# Mutating a nanobody against a phage XkdN-like protein

The target, a phage XkdN-like protein from Peptostreptococcaceae: MARNMEVITIEDILKRKEFFKNKKKEIKKLYVKSIDACIVVEKPDKELLFDVQEMDEEFADSYLVYECLKEPNLHSPEVLEAFKDKIKEPTDILFEIFDTFEVADIARKLVAMSGYDGVEEVEELKK

The starting nanobody, numbered sequentially along the chain: DVQLQASGGGSVQAGGSLRLSCVASQNTNNFYWMGWYRQVPGSQRERVALIYKDLILYAGSVEGRFTISRDNAKNSIYLQMNNLKPEDSAVYYCRAFRLRPYWGQGTQVTVSS

Predicted structure:
Amino acid sequence: MARNMEVITIEDILKRKEFFKNKKKEIKKLYVKSIDACIVVEKPDKELLFDVQEMDEEFADSYLVYECLKEPNLHSPEVLEAFKDKIKEPTDILFEIFDTFEVADIARKLVAMSGYDGVEEVEELKK
Amino acid sequence: DVQLQASGGGSVQAGGSLRLSCVASQNTNNFYWMGWYRQVPGSQRERVALIYKDLILYAGSVEGRFTISRDNAKNSIYLQMNNLKPEDSAVYYCRAFRLRPYWGQGTQVTVSS
């Protein structure tokens, strides 16, 4: 409903330790229309985001999604073995399940989970 | 700035063995995955073997005959090739991936009847 417009204090932070711990480990359930099913992704950590920003564009989205996708588990030996003749490297398996732009869309959701556009300026204070 | 140096190719009779080596310019733990690929002129490179974390993938045509291994202390991966067949003749490349793919120079393997 209404936003809290008070300035956060160190005391507030310390009282809310569990909230901040959980904020780092957020997971989300996403619906994928083309397969009429949901997937589960985990919020990328900052090291993964820095790596992805340094990657060549053709690998960035697929690597980000591959590392953050928790369900289905595409890292399992059984799944990789089942697709071994259709993939040249592990991230190729995403394109056996998802359309190209679905991978890009999931990647954008993962970046958004990391706080993109989450900060707004409020009324300026007059001198 | 990553360099991969492949070696160990050569000529051998069918049924013979060769061991390929690939030395990386940095610790092999720094790569997300590494592997061996091969190419016959006029074709695309095909994956022969790949190490990804604790997982190893082989092409069906080499399974049971080839073994990929890694020695992080020497910054190296290896491909032990046993019971070689003429159809294994190709240029063999090592590949490593971290942020982008890196390729070694090829090493020629020639298997005669």
């Amino acid at each position: 409903m209404a936003r809290n417009m008070e300035v956060i204090t160190i005391e507030d932070i310390l009282k809310r330790k569990e909230f901040f711990k959980n904020k780092k480990k957020e997971i989300k359930k996403l619906y994928v229309k083309s397969i009429d099913a949901c997937i589960v992704v985990e919020k990328p950590d900052k090291e993964l985001l820095f790596d992805v920003q340094e990657m060549d564009e053709e690998f960035a989205d697929s690597y980000l999604v591959y590392e953050c996708l928790k369900e289905p588990n595409l890292h399992s030996p059984e799944v990789l073995e089942a697709f071994k003749d259709k993939i040249k490297e592990p991230t190729d398996i995403l394109f056996e399940i998802f359309d190209t732009f679905e991978v890009a869309d999931i990647a954008r959701k993962l970046v958004a989970m990391s706080g993109y556009d989450g900060v707004e300026e409020v009324e300026e204070l007059k001198k | 700035d990553v360099q991969l140096q492949a070696s160990g190719g050569g000529s051998v009779q069918a049924g013979g063995s060769l061991r390929l080596s690939c030395v990386a310019s940095q610790n092999t733990n720094n790569f997300y995955w590494m592997g061996w690929y091969r190419q016959v002129p006029g074709s695309q490179r095909e994956r022969v073997a790949l190490i990804y974390k604790d997982l190893i993938l082989y092409a069906g045509s080499v399974e049971g005959r080839f073994t990929i291994s890694r020695d992080n202390a020497k910054n190296s991966i290896y491909l032990q090739m046993n019971n070689l067949k003429p159809e294994d003749s190709a240029v063999y490349y090592c590949r490593a991936f971290r942020l982008r793919p890196y390729w070694g120079q090829g090493t020629q393997v020639t298997v005669s009847s």

All structures and binding outcomes here are computed predictions, and none has been measured experimentally.

## P101L

The binder's P101, in CDR3, rests against target F59. With leucine there, predicted affinity is essentially unchanged, so the starting design remains the parent. L101 keeps the F59 contact, and binder L99 adds a backbone hydrogen bond to target D56. Either nonpolar side chain seems to serve beside this ring.

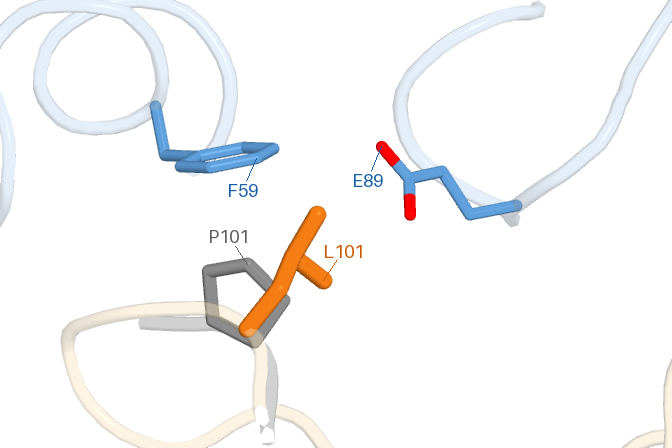
P101L near target F59 and E89, with the old side chain in gray, the new one in orange and target residues in blue. Each close-up shows one of several predicted models, with close polar atoms joined by dashes; the text follows the consensus of the predictions, so the two can differ.

## Y52H/R98S

Y52 in CDR2 packs against target Y66, H75 and P90 and hydrogen-bonds to H75, while R98 in CDR3 forms a salt bridge with target D51. The double mutant is inferior by the score and is dropped. It has no reliable modelled pose. A smaller ring and a lost positive charge could each hurt, but their effects cannot be separated.

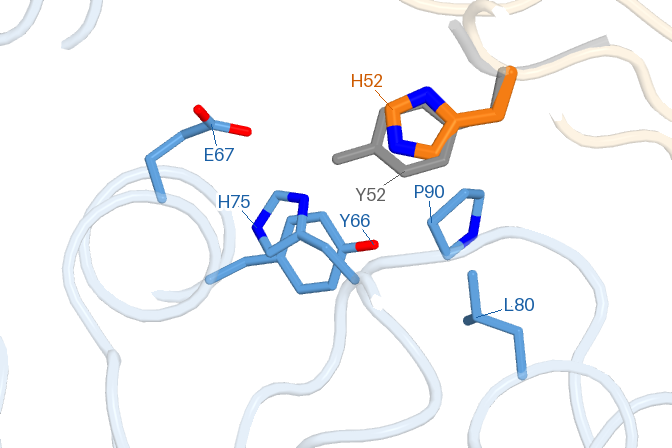
Y52H with target Y66, E67, H75, L80 and P90.

## L50V

L50 in CDR2 lies against target E89 and P90. On changing it to valine, the modelled interface deteriorates, and leucine stays. V50 only grazes target K88 and P90, so it is probably too short to fill the space.

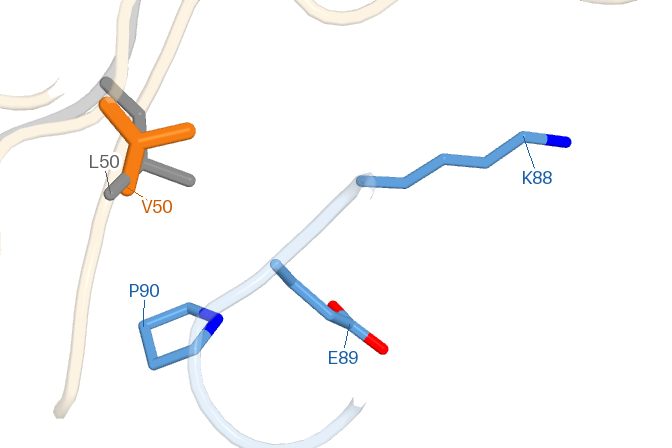
L50V beside target K88, E89 and P90.

## L50D

The same leucine, on target E89 and P90, now becomes aspartate. Predicted affinity falls sharply, and the mutant is discarded. The binder cannot be placed with confidence. A likely cause is that a carboxylate would replace nonpolar packing and sit next to the target's negatively charged E89.

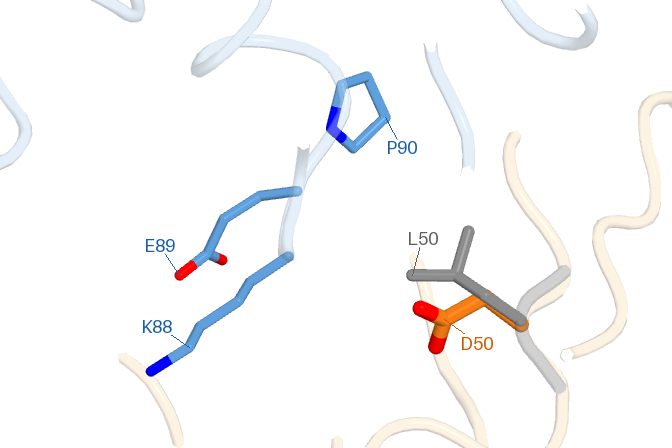
L50D beside target K88, E89 and P90.

## W33F

W33 in CDR1 spans target Y63, E89, P90 and T91. The phenylalanine mutant is inferior by the score, so the parent stands. F33 holds on to E89 alone. New contacts elsewhere, including binder L55 with target H75 and binder F97 with target M55, do not compensate. Tryptophan's broad double ring seems necessary to cover this patch.

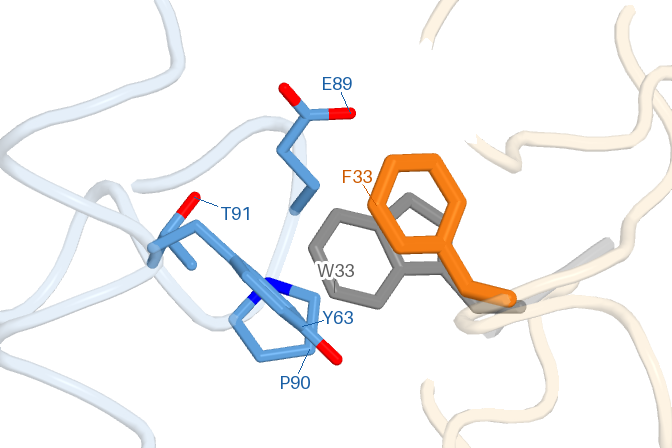
W33F among target Y63, E89, P90 and T91.

## A59V

The binder's A59, in CDR2, has no consistent contact with the target. With valine, the modelled interface improves, and this mutant becomes the parent. V59 just brushes target D85, which hardly explains the gain.

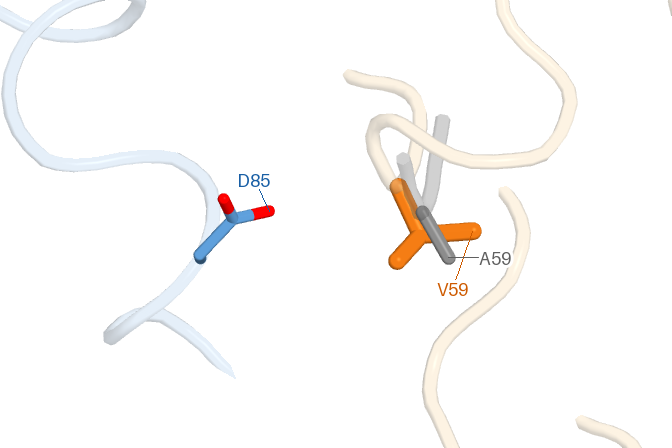
A59V near target D85.

## L50F

In the new parent, L50 packs against target P90. Predicted affinity rises with phenylalanine, and L50F is carried forward alongside A59V. F50 reaches target I87 and E89 as well as P90. Taken with the valine and aspartate mutants, this suggests a space that rewards nonpolar bulk, with the ring covering surface that leucine misses.

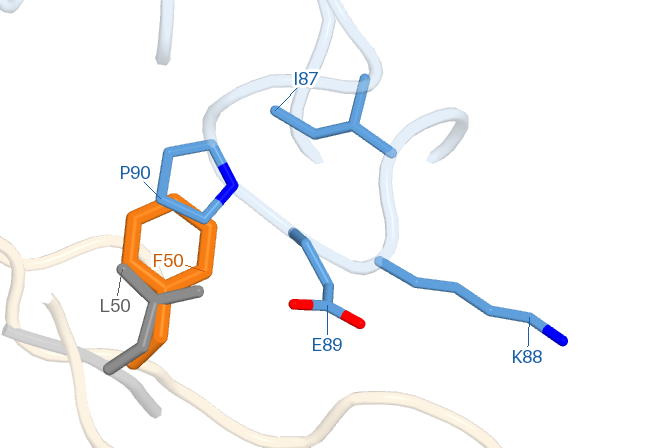
L50F with target I87, K88, E89 and P90.

## L99M

L99 in CDR3 sits against target D51, E54 and M55, and in this parent it makes a backbone-to-backbone hydrogen bond with target D56. The modelled interface deteriorates with methionine, which is not kept. M99 touches the same side of the target, at D51, E54 and M55, but lacks the hydrogen bond. A small shift of the loop may be involved, though the contacts give no firm explanation.

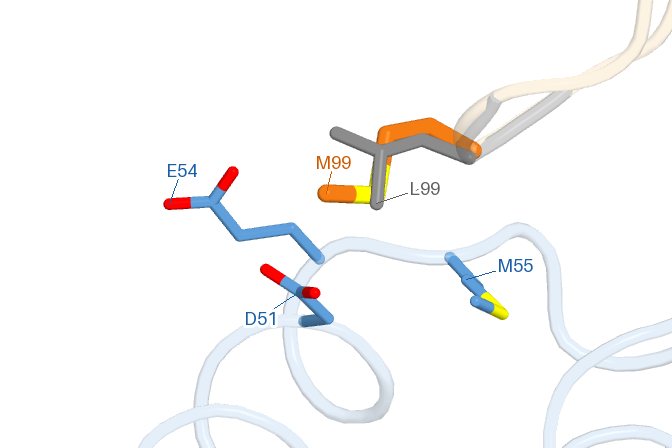
L99M against target D51, E54 and M55.

## L99K/R100N

This mutant replaces both L99, with its contacts to target D51, E54, M55 and D56, and its neighbor R100, which forms a salt bridge with D56. It comes out about level by the score, and the parent is retained.

K99 packs against target E54 and forms a salt bridge with it, while N100 only skims E54, M55, D56 and F59. Binder W33 loses its hydrogen bond to target E89 and its contact with T91. The new charge pair may offset the losses, since the loop still presents a positive charge to this acidic stretch.

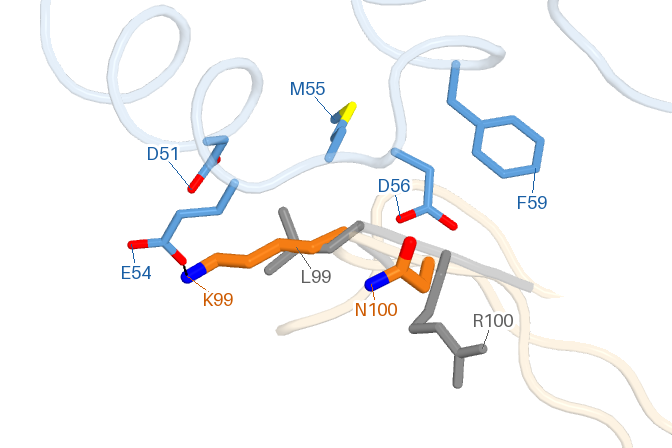
L99K/R100N with target D51, E54, M55, D56 and F59.

## Y32Q

Y32 in CDR1 hydrogen-bonds to target D51 and lies against D51, M55 and Y63. Glutamine makes little difference to predicted affinity and is not adopted. Q32 retains only the Y63 contact, and binder L99 loses its packing on target E54 and its hydrogen bond to D56. Tyrosine's additional contacts apparently contribute less than one might expect.

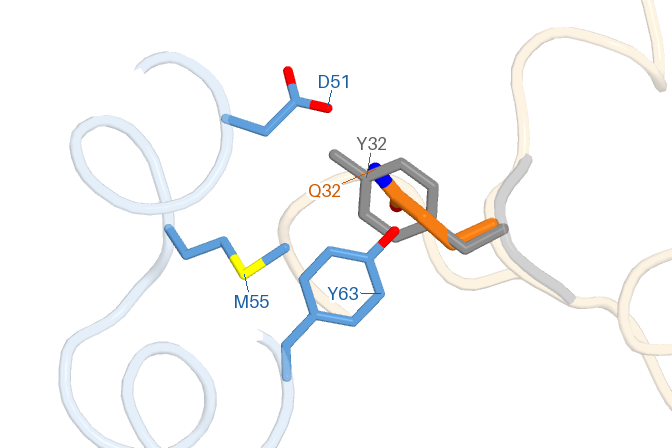
Y32Q near target D51, M55 and Y63.

## Y58P/L99E

Y58 in CDR2 makes only glancing contact with target K84, whereas L99 lies on target D51, E54 and M55 and bonds to the backbone of D56. Mutating both gives a design that is far inferior by the score and is set aside. No dependable pose emerges. Proline could distort the binder's backbone, and glutamate would face a cluster of target acids, so either or both may be responsible.

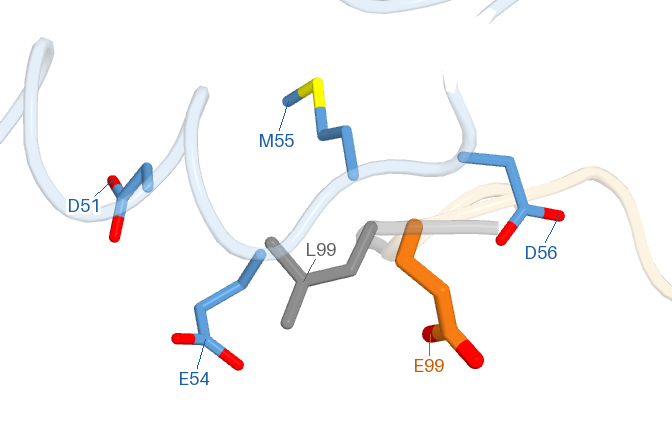
The L99E mutation with target D51, E54, M55 and D56.

## Y58D

Here Y58, which scarcely meets target K84, is mutated on its own. Predicted affinity falls steeply, and the parent keeps its tyrosine.

D58 finds no lasting partner on the target. Binder L57 also loses target K84, and the backbone hydrogen bonds from binder G60 to target D85 and from L99 to D56 disappear. Y58 may therefore support the shape of this part of the binder, which would fit the proline-containing mutant too. A residue can matter despite making little direct contact.

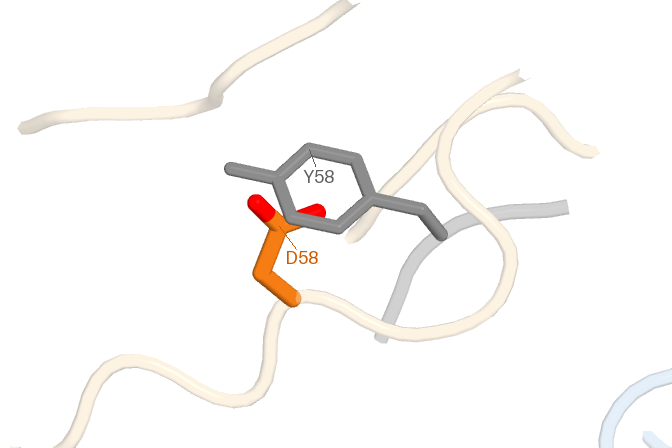
Y58D, with the old binder laid onto the new pose and no target residue close enough to be drawn.

## R100K

R100 in CDR3 is salt-bridged to target D56. The modelled interface is about as good with lysine, so the parent does not change. K100 keeps the positive charge but makes only marginal contact with D56. As with L99K/R100N, this particular salt bridge appears dispensable.

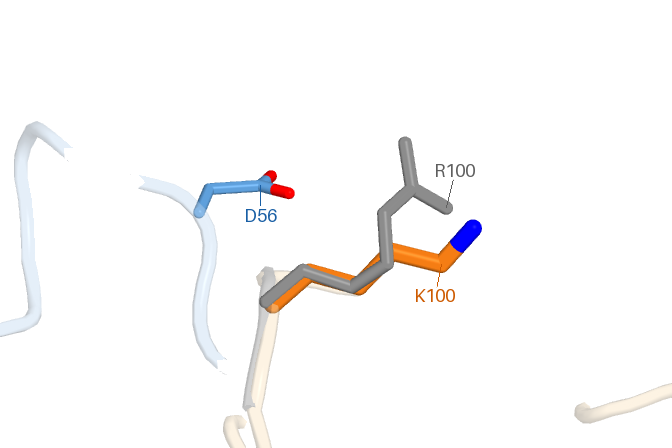
R100K near target D56.

## F97S/R100L

Both residues are in CDR3, where F97 packs against target F59 and R100 pairs with target D56. Predicted affinity falls a long way, and neither mutation is kept. The prediction settles on no trustworthy pose. Losing the aromatic ring at 97 is a reasonable suspect, given that other changes at 100 are tolerated. However, leucine also strips a positive charge from the loop, and neither mutation is tested alone.

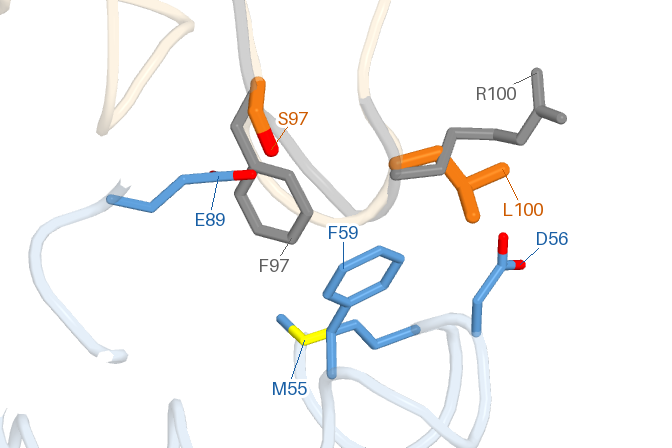
F97S/R100L laid onto the parent's pose, with target M55, D56, F59 and E89.

## Y32W/R95H

Y32 packs against target D51, M55 and Y63 and hydrogen-bonds to D51, while R95 in CDR3 forms a salt bridge with target E89. This pair of mutations is superior by the score, and both enter the parent.

W32 covers the same target residues without the hydrogen bond, and H95 both packs against E89 and hydrogen-bonds to it. Binder Y37 gains a hydrogen bond to E89, and Y52 gains one to target H75. Meanwhile, binder F50 loses E89 and L99 loses its bond to D56. The larger ring at 32 may pack better, or the more compact histidine may let polar groups settle around E89. Neither mutation can be credited separately.

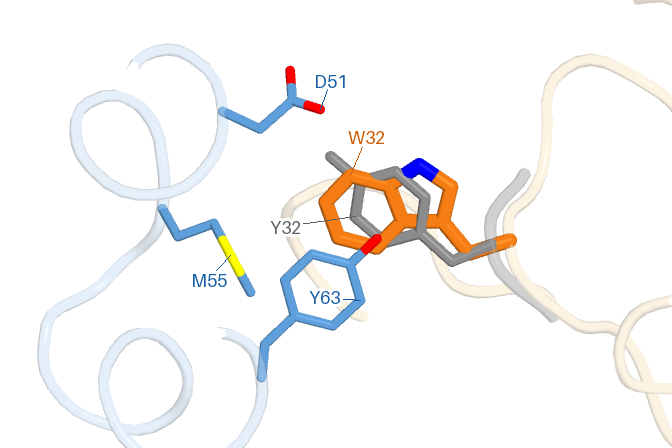
The Y32W mutation against target D51, M55 and Y63.

## P101T

P101 still rests on target F59 in this parent. With threonine the modelled interface deteriorates, so proline stays. T101 leaves F59 and only brushes target E89, which loses its hydrogen bond with binder Y37 and its packing with H95. Since leucine is tolerated in the starting design, the position probably needs nonpolar contact with F59 more than proline's rigidity.

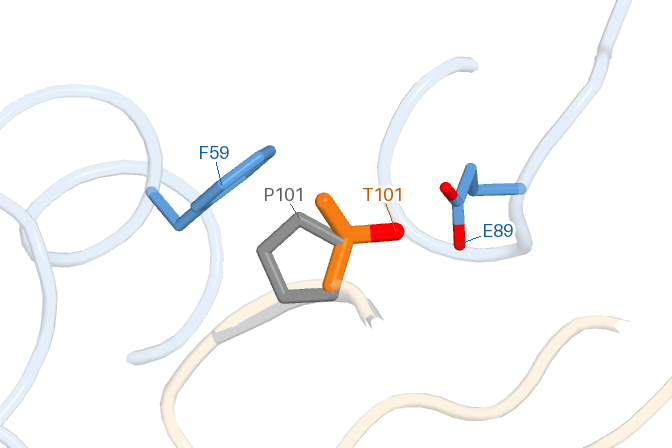
P101T near target F59 and E89.

## The final design and what the target wants

The best design is Y32W/L50F/A59V/R95H, which is far superior to the start by the score and has a confidently modelled interface.

Its sequence: DVQLQASGGGSVQAGGSLRLSCVASQNTNNFWWMGWYRQVPGSQRERVAFIYKDLILYVGSVEGRFTISRDNAKNSIYLQMNNLKPEDSAVYYCHAFRLRPYWGQGTQVTVSS

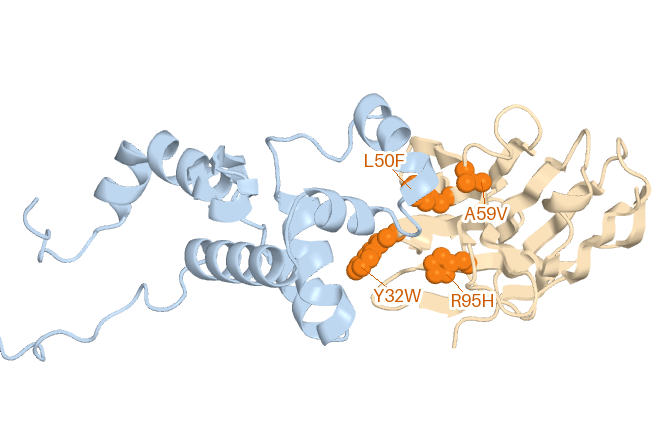
The whole final complex, with the target in pale blue, the binder in pale orange and the side chains that differ from the start as orange spheres.

The predictions favor large aromatic side chains around the target's I87 to P90 segment. Binder W33 covers target Y63, E89 and P90, F50 covers I87 and P90, and Y52 covers Y66, H75 and P90. Target E89 takes hydrogen bonds from binder W33, Y37 and H95, while framework residues Y37 and R47 bond to the nearby target backbone.

At the target's D51 to F59 stretch, the predictions favor nonpolar packing with a positive charge nearby. Binder W32 and L99 lie on target D51 and M55, F97 and P101 meet F59, and R98 pairs with D51. Position 100 tolerates lysine, and position 101 tolerates leucine. Tyrosine at binder position 58 and valine at 59 are also preferred, although direct contacts explain neither well.

The predictions argue against smaller side chains at binder positions 33 and 50, aspartate at 50 or 58, methionine at 99 and threonine at 101. Replacing Y52, F97 or R98, or putting an acid at 99, also looks risky, though that evidence comes only from double mutants.